Mutations in a minibinder against a Catenulispora aminoacyl-tRNA deacylase

Target sequence: MSANLMMRSQVAADPVSPMTWLRVFELPCEVVSCREAANAKGFPLRHELKSLILKTDEGFAVVHLSGSEFLSLRQVKRFLKSDQARLATPHETASLGARPGAVSPFLPNLWRLPHLIDTDLLTLTWVSTNNGTLNSYIVFDPILLSRAETSSTGQFRRIE

Starting binder sequence: MKERVIEIMKPFDKYGIKIKVKFLPFIPEYVKISILNLGKKSKELAKRVKEFGKKNGIPLDIFSAKNLLIIKAKEEYVEKILNVILEFFEEVFR

Folding the sequences together gives this model.
Amino acid sequence: MSANLMMRSQVAADPVSPMTWLRVFELPCEVVSCREAANAKGFPLRHELKSLILKTDEGFAVVHLSGSEFLSLRQVKRFLKSDQARLATPHETASLGARPGAVSPFLPNLWRLPHLIDTDLLTLTWVSTNNGTLNSYIVFDPILLSRAETSSTGQFRRIE
Amino acid sequence: MKERVIEIMKPFDKYGIKIKVKFLPFIPEYVKISILNLGKKSKELAKRVKEFGKKNGIPLDIFSAKNLLIIKAKEEYVEKILNVILEFFEEVFR
Repeated sequence: MSANLMMRSQVAADPVSPMTWLRVFELPCEVVSCREAANAKGFPLRHELKSLILKTDEGFAVVHLSGSEFLSLRQVKRFLKSDQARLATPHETASLGARPGAVSPFLPNLWRLPHLIDTDLLTLTWVSTNNGTLNSYIVFDPILLSRAETSSTGQFRRIE
Repeated sequence: MKERVIEIMKPFDKYGIKIKVKFLPFIPEYVKISILNLGKKSKELAKRVKEFGKKNGIPLDIFSAKNLLIIKAKEEYVEKILNVILEFFEEVFR
């Protein structure tokens, strides 16, 4: 089954406008980090999507930021008014259907979680991430992340 | 695949907002206009830009959130859209 077909099933509820797009590509080898993926694709690290699964007071959530940025758990806690926020463990990640290095936001068990989208990410004209595997990737308009049933925008990156 | 940008020559800095204009990949002649530091004004500005597009028959794709407005449009309308944004802030600060 092509990765494009999986993506279409997750976003088909809202029609894609002609100005919003997604493309699927293959990799010659498996990759497990944003830096490895950027190097293999020849893409700037800034355009690699960093999707991190968090455990908070309200349960699991997914935060999205540029691959060149670092998450601020303090900003997440402030935004959610949550006392606790931490990265999900590898076991928790696997229980949600994601492999290490293959945390695609469009996986069904992740897509239905709350999505926290960093505002700087949304200013990029394109981002790239895995297609649920280590040997394929998608390139898409980051605005597609805002089509998740529960999504919010804010500042979640560390400011240096 | 590199981002191509349009340099902004208008005086938005004095209003404390930041605007970026970048071409869309794979969709020639289209740009993404990102307006930052809008605070709670993003919805009101989005409404103004939507009205402008409807009145002038300009197709626009608009996303607004607190502190952020994103507009996708054909490149040929960038200057007109930037003028709408400028007029909005000139009214706010008069």

The site on the deacylase combines a loop carrying M19 and W21, a stretch from L122 to W126, and a patch around D141, I143, S146 and T153, with R23, R46 and H47 also contributing. The 94-residue binder meets it through β-strands and loops. All structures and effects reported here are computed predictions, not measurements. Mutations are always in the binder, and each mutant is built on and compared with the best design so far.

M1L+L68R changes the N-terminal M1, which rests on target W126, and the strand residue L68, which touches target L122. Predicted binding is greatly reduced. The mutant has no reliable pose, so its contacts are unknown, but a charge beside the nonpolar L122 is a plausible liability.

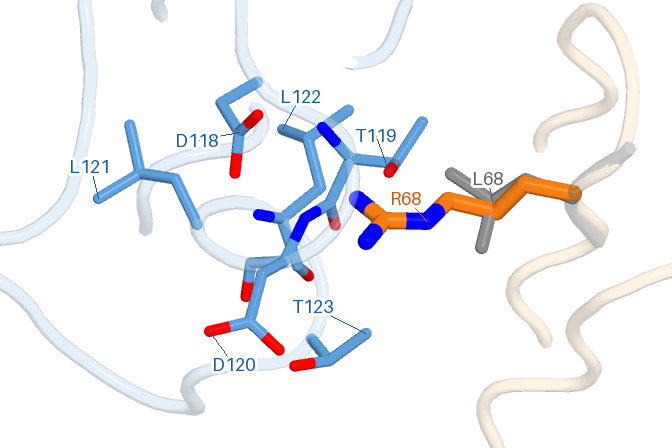
L68R overlaid on the earlier pose near target T119, L122 and T123, with the old side chain gray, the new one orange and target residues blue. These views use one predicted model apiece and draw its polar contacts as dashes; the text goes by what most predictions agree on, which may be fewer bonds.

E3H+L68M replaces L68 along with E3, a loop residue that forms a salt bridge with target R46 and hydrogen bonds with target H47 and T125. The mutant is a much poorer predicted binder. M68 packs against target T119 and L122, but H3 finds no stable partner, and binder M1 leaves target W126. Losing the carboxylate probably loosens the N-terminus, although the two mutations cannot be separated.

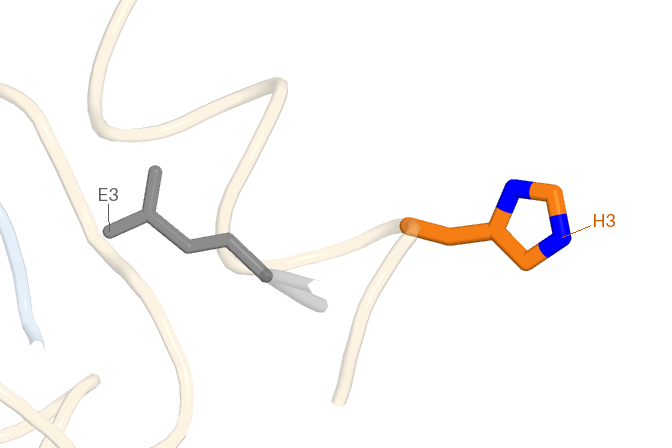
E3H, with the old binder overlaid on the new pose and no target residue near enough to draw.

K22L+L36N alters two strand residues: K22 hydrogen-bonds to the backbone of target T123 and lies against target T125, while L36 packs against T123. This mutant is predicted to bind far worse, and its placement is uncertain. Leucine cannot supply the side-chain hydrogen bond and asparagine offers less nonpolar surface, so both may weaken the hold on T123.

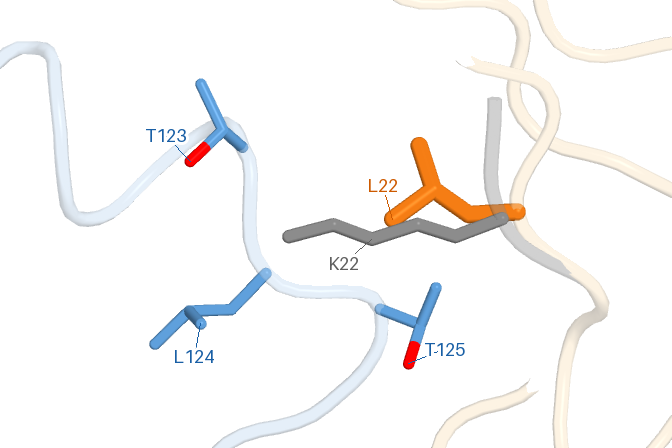
K22L beside target T123, L124 and T125.

In F26W+K32W, tryptophan replaces loop residue F26, which lies on target W21 and R23, and strand residue K32, which hydrogen-bonds to the backbone of target L122 and L124 and pairs with target D141. Predicted binding is sharply reduced, and no dependable complex emerges. An ammonium group suits a cluster of carbonyls and a carboxylate, so losing K32 is a likely cause, though extra bulk at 26 may contribute.

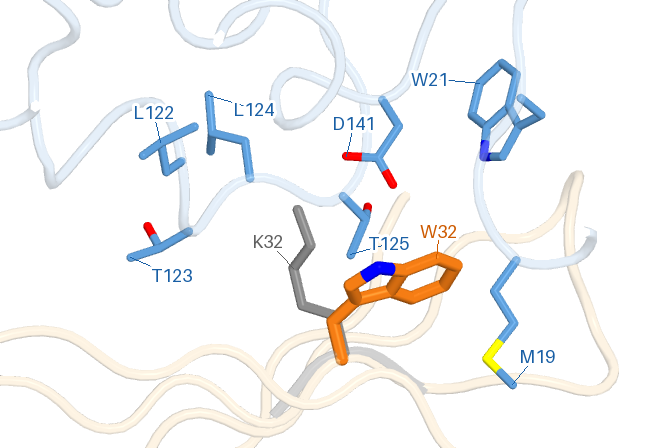
K32W overlaid on the earlier pose near target L122, L124, T125 and D141.

F26P+K72R removes the same phenylalanine and changes K72, a strand residue that hydrogen-bonds to target T20 and the M19 backbone and forms a salt bridge with target D141. The result is a poorer predicted binder. R72 keeps these interactions and reaches target I143, but approaches the like-charged target R147. P26 touches only target W21, and binder P25 loses its contacts with target W21, T125 and W126. Repulsion or a displaced loop could explain the loss.

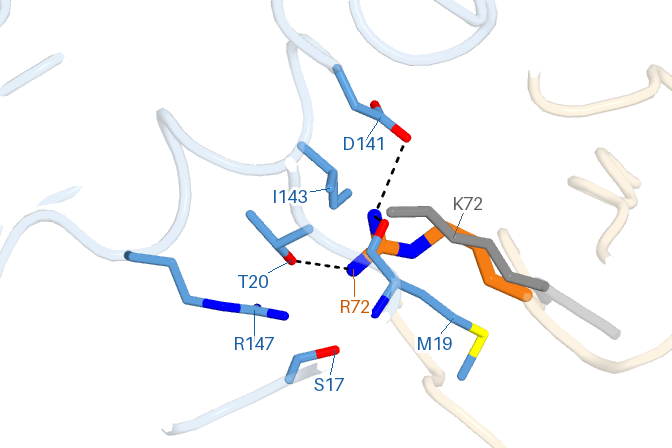
K72R among target M19, T20, D141, I143 and R147.

E3M+L68V exchanges the acid facing target R46, H47 and T125, and shortens the leucine on target L122. Predicted binding is again much reduced. M3 settles on target W126 without replacing the polar bonds, V68 touches target T119 instead of L122, and binder I70 shifts from target L122 to I143. Both the missing acid and the poorer coverage of L122 may matter.

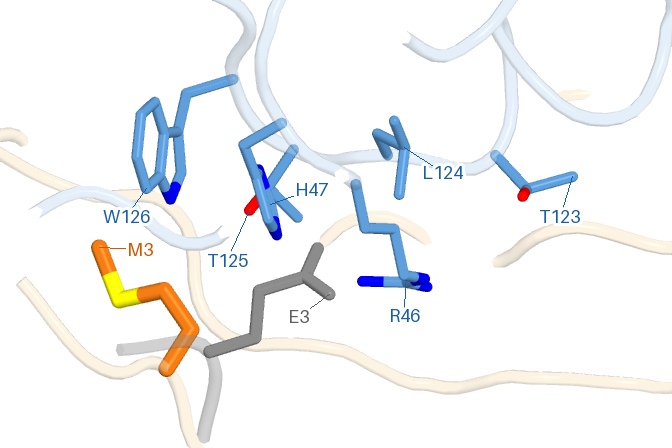
E3M near target R46, H47, T125 and W126.

Y30W+K47E changes Y30, a strand residue against target M19, and K47, a helix residue without stable target contact. Predicted binding is improved, and both mutations are carried forward. W30 still packs against M19, E47 makes no lasting contact, and binder L24 draws away from target T125. The broader indole may cover the methionine better, but the contacts do not explain the gain, and the charge reversal could act indirectly.

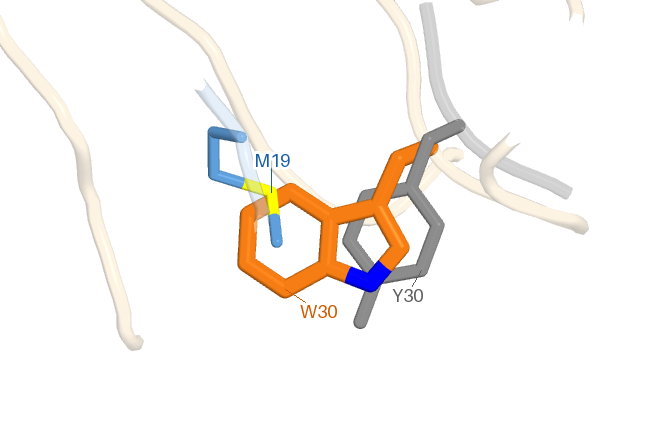
Y30W beside target M19.

F26Y+F63R adds a hydroxyl to the ring on target W21 and R23, and replaces F63, a strand residue spanning target L122, I143, S146 and T153. The mutant is predicted to bind much worse. Y26 retains both partners, whereas R63 keeps only I143 and lies against target R147. Lost aromatic packing and adjacent positive charges make position 63 the likelier cause.

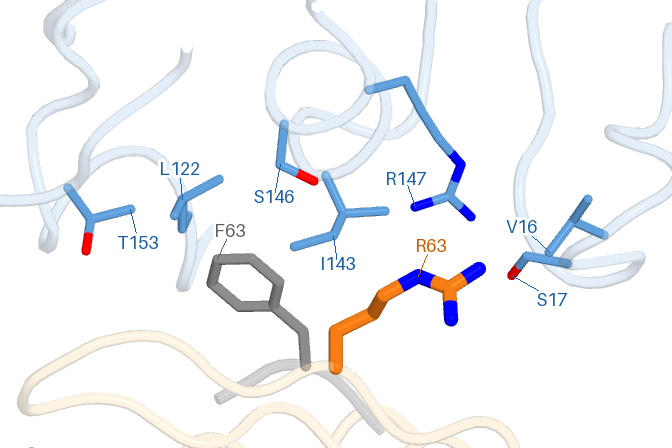
F63R near target L122, I143, S146, R147 and T153.

P25R+F63Y changes that same F63 together with P25, a loop residue nestled against target W21, T125 and W126. Predicted binding is essentially unchanged, and neither mutation is kept. R25 touches only W126. Y63 gives up target L122 but stays on I143 and S146 and hydrogen-bonds to T153, while binder F26 gains target V139. An aromatic ring appears to suit position 63, although gains and losses may be cancelling.

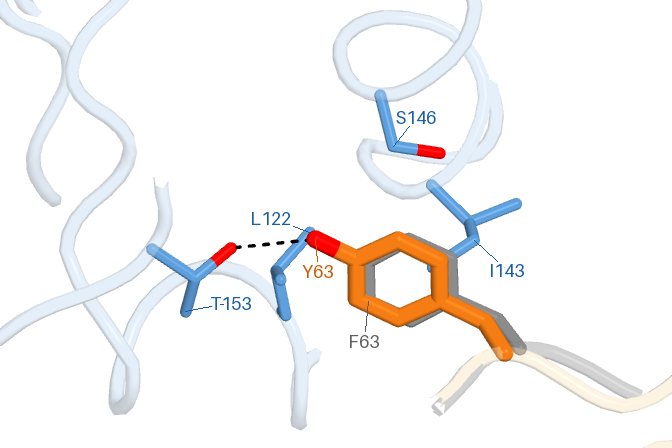
F63Y with target L122, I143, S146 and T153.

K32M+F63L removes the amine that bonds to target D141 and the L122 and L124 backbone, as well as the ring beside target I143. This mutant is a poorer predicted binder. M32 only packs against target T123 and T125, and L63 reaches target L122 and I143 but not S146 or T153. Binder D61 gains a salt bridge with target R147, which apparently cannot offset the lost polar bonds and reduced packing.

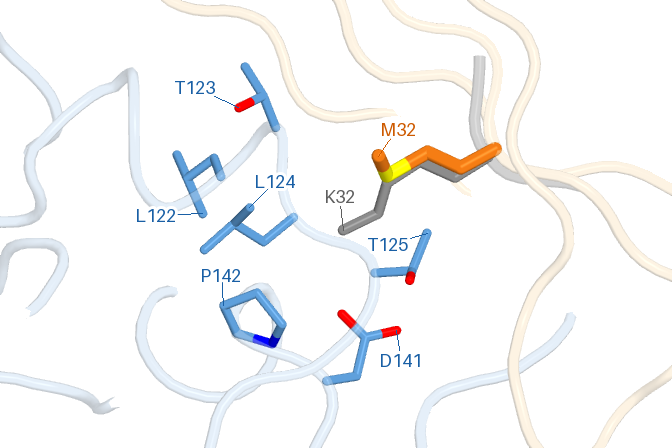
K32M near target L122, T123, L124, T125 and D141.

L24K+F63R places positive charges at loop residue L24, which now only grazes target T125, and at F63, on the target I143 patch. Predicted binding is greatly reduced, with no trustworthy pose. The result agrees with the earlier F63R mutant, so it says little about K24 itself.

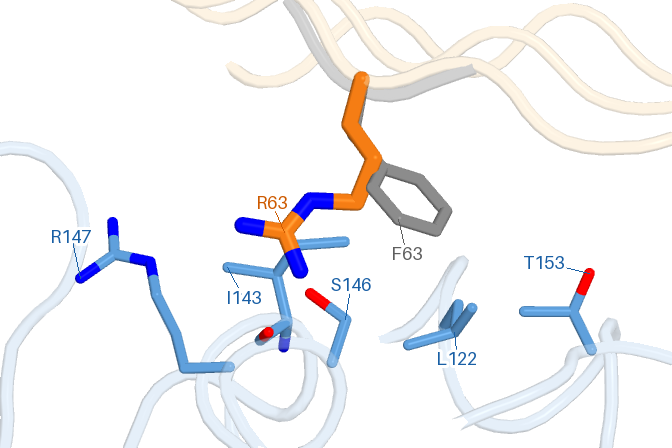
F63R overlaid on the earlier pose near target I143, S146, R147 and T153.

I27F+S34A changes I27, a loop residue against target M19 and W21, and S34, a strand residue against target T123. The mutant is predicted to bind better and becomes the best design so far. F27 trades M19 for target V16, S17 and P18 while keeping W21, and A34 still touches T123. Binder L24 and W30 now pack against P18, and binder K72 hydrogen-bonds to its backbone. Fuller engagement of this target loop probably explains the gain, though S34A may share in it.

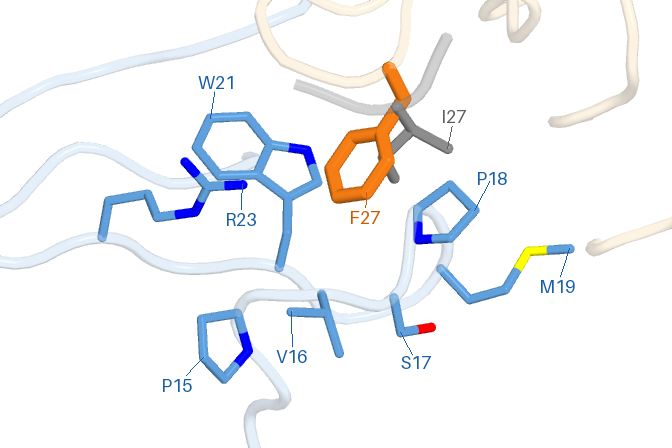
I27F with target V16, S17, P18, M19 and W21.

K22A+D61E truncates the lysine bonded to the target T123 backbone and lengthens D61, a strand residue against target M19. Predicted binding is reduced. A22 scarcely reaches target T125. E61 contacts target S17, P18 and M19 and hydrogen-bonds to the M19 backbone, but binder F27 loses target V16 and S17, and binder L24 loses P18. The longer acid may disturb the loop packing, adding to the loss of the lysine's bond.

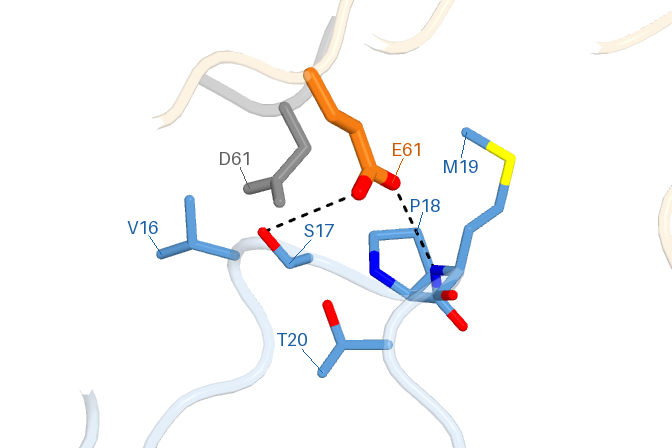
D61E beside target S17, P18, M19 and T20.

L24R+L68M replaces two leucines, L24 on target P18 and L68 on target L122. It is a far poorer predicted binder, and cannot be placed with confidence. Arginine may fit badly against the nonpolar proline, but M68 also appeared in an earlier strongly disfavored mutant, so the cause remains open.

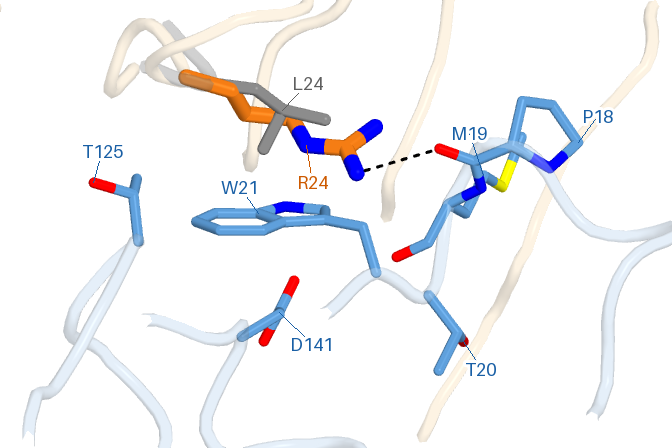
L24R near target P18, M19, W21 and T125.

F27M+I70M changes F27, which covers target V16, S17, P18 and W21, and strand residue I70, which lightly brushes target L122 and I143. The mutant is predicted to bind far worse. M70 packs against L122, but M27 touches only target M19, and binder L24, W30 and K72 all lose target P18. This reverses the contacts gained with I27F+S34A, suggesting that the ring at 27 organizes them.

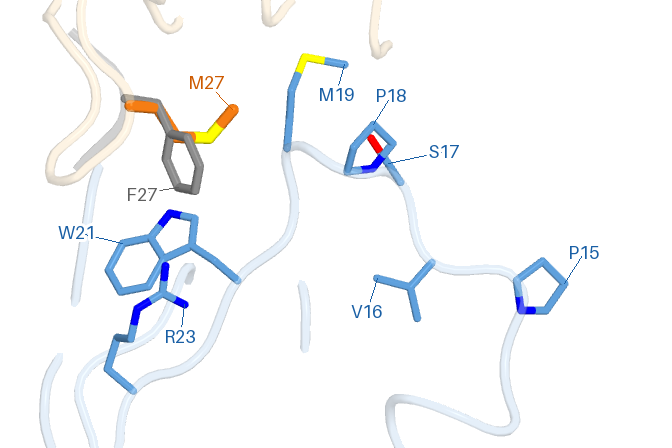
F27M near target V16, S17, P18, M19 and W21.

The best design overall carries I27F+Y30W+S34A+K47E. It is a much better predicted binder than the starting design, and its modelled interface is confident.

Final binder sequence: MKERVIEIMKPFDKYGIKIKVKFLPFFPEWVKIAILNLGKKSKELAERVKEFGKKNGIPLDIFSAKNLLIIKAKEEYVEKILNVILEFFEEVFR

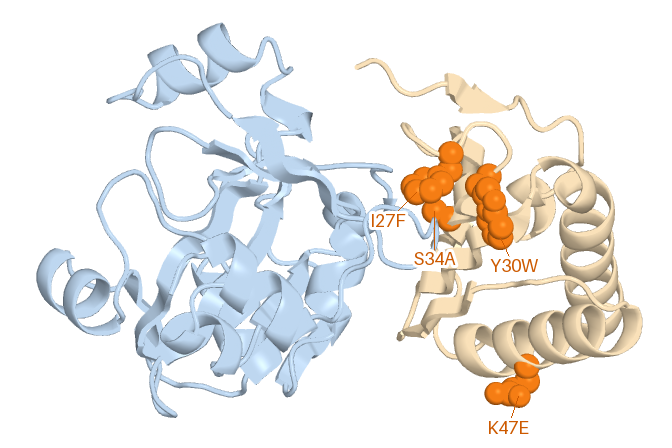
The final complex, with the target pale blue, the binder pale orange and side chains that differ from the start as orange spheres.

Because the mutations come in pairs, the preference at any one position is an inference. The predictions favor broad aromatic packing on the target loop from V16 to W21, supplied by binder F27 and W30 and flanked by L24 and F26. They also favor an aromatic ring at binder position 63, phenylalanine or possibly tyrosine, over target I143, S146 and T153. Leucine at binder position 68 appears to suit target L122, and a small residue at 34 with leucine at 36 fits against target T123.

The favored polar contacts come from binder K32 and K72, which pair with target D141 and bond to the target backbone, binder K22 at the target T123 backbone, and binder E3 beside target H47 and T125. The predictions disfavor mutants that swap K22, K32 or E3 for nonpolar residues, bring arginine near target R147, place positive charge against target P18 or L122, lengthen D61, or remove the ring at 27.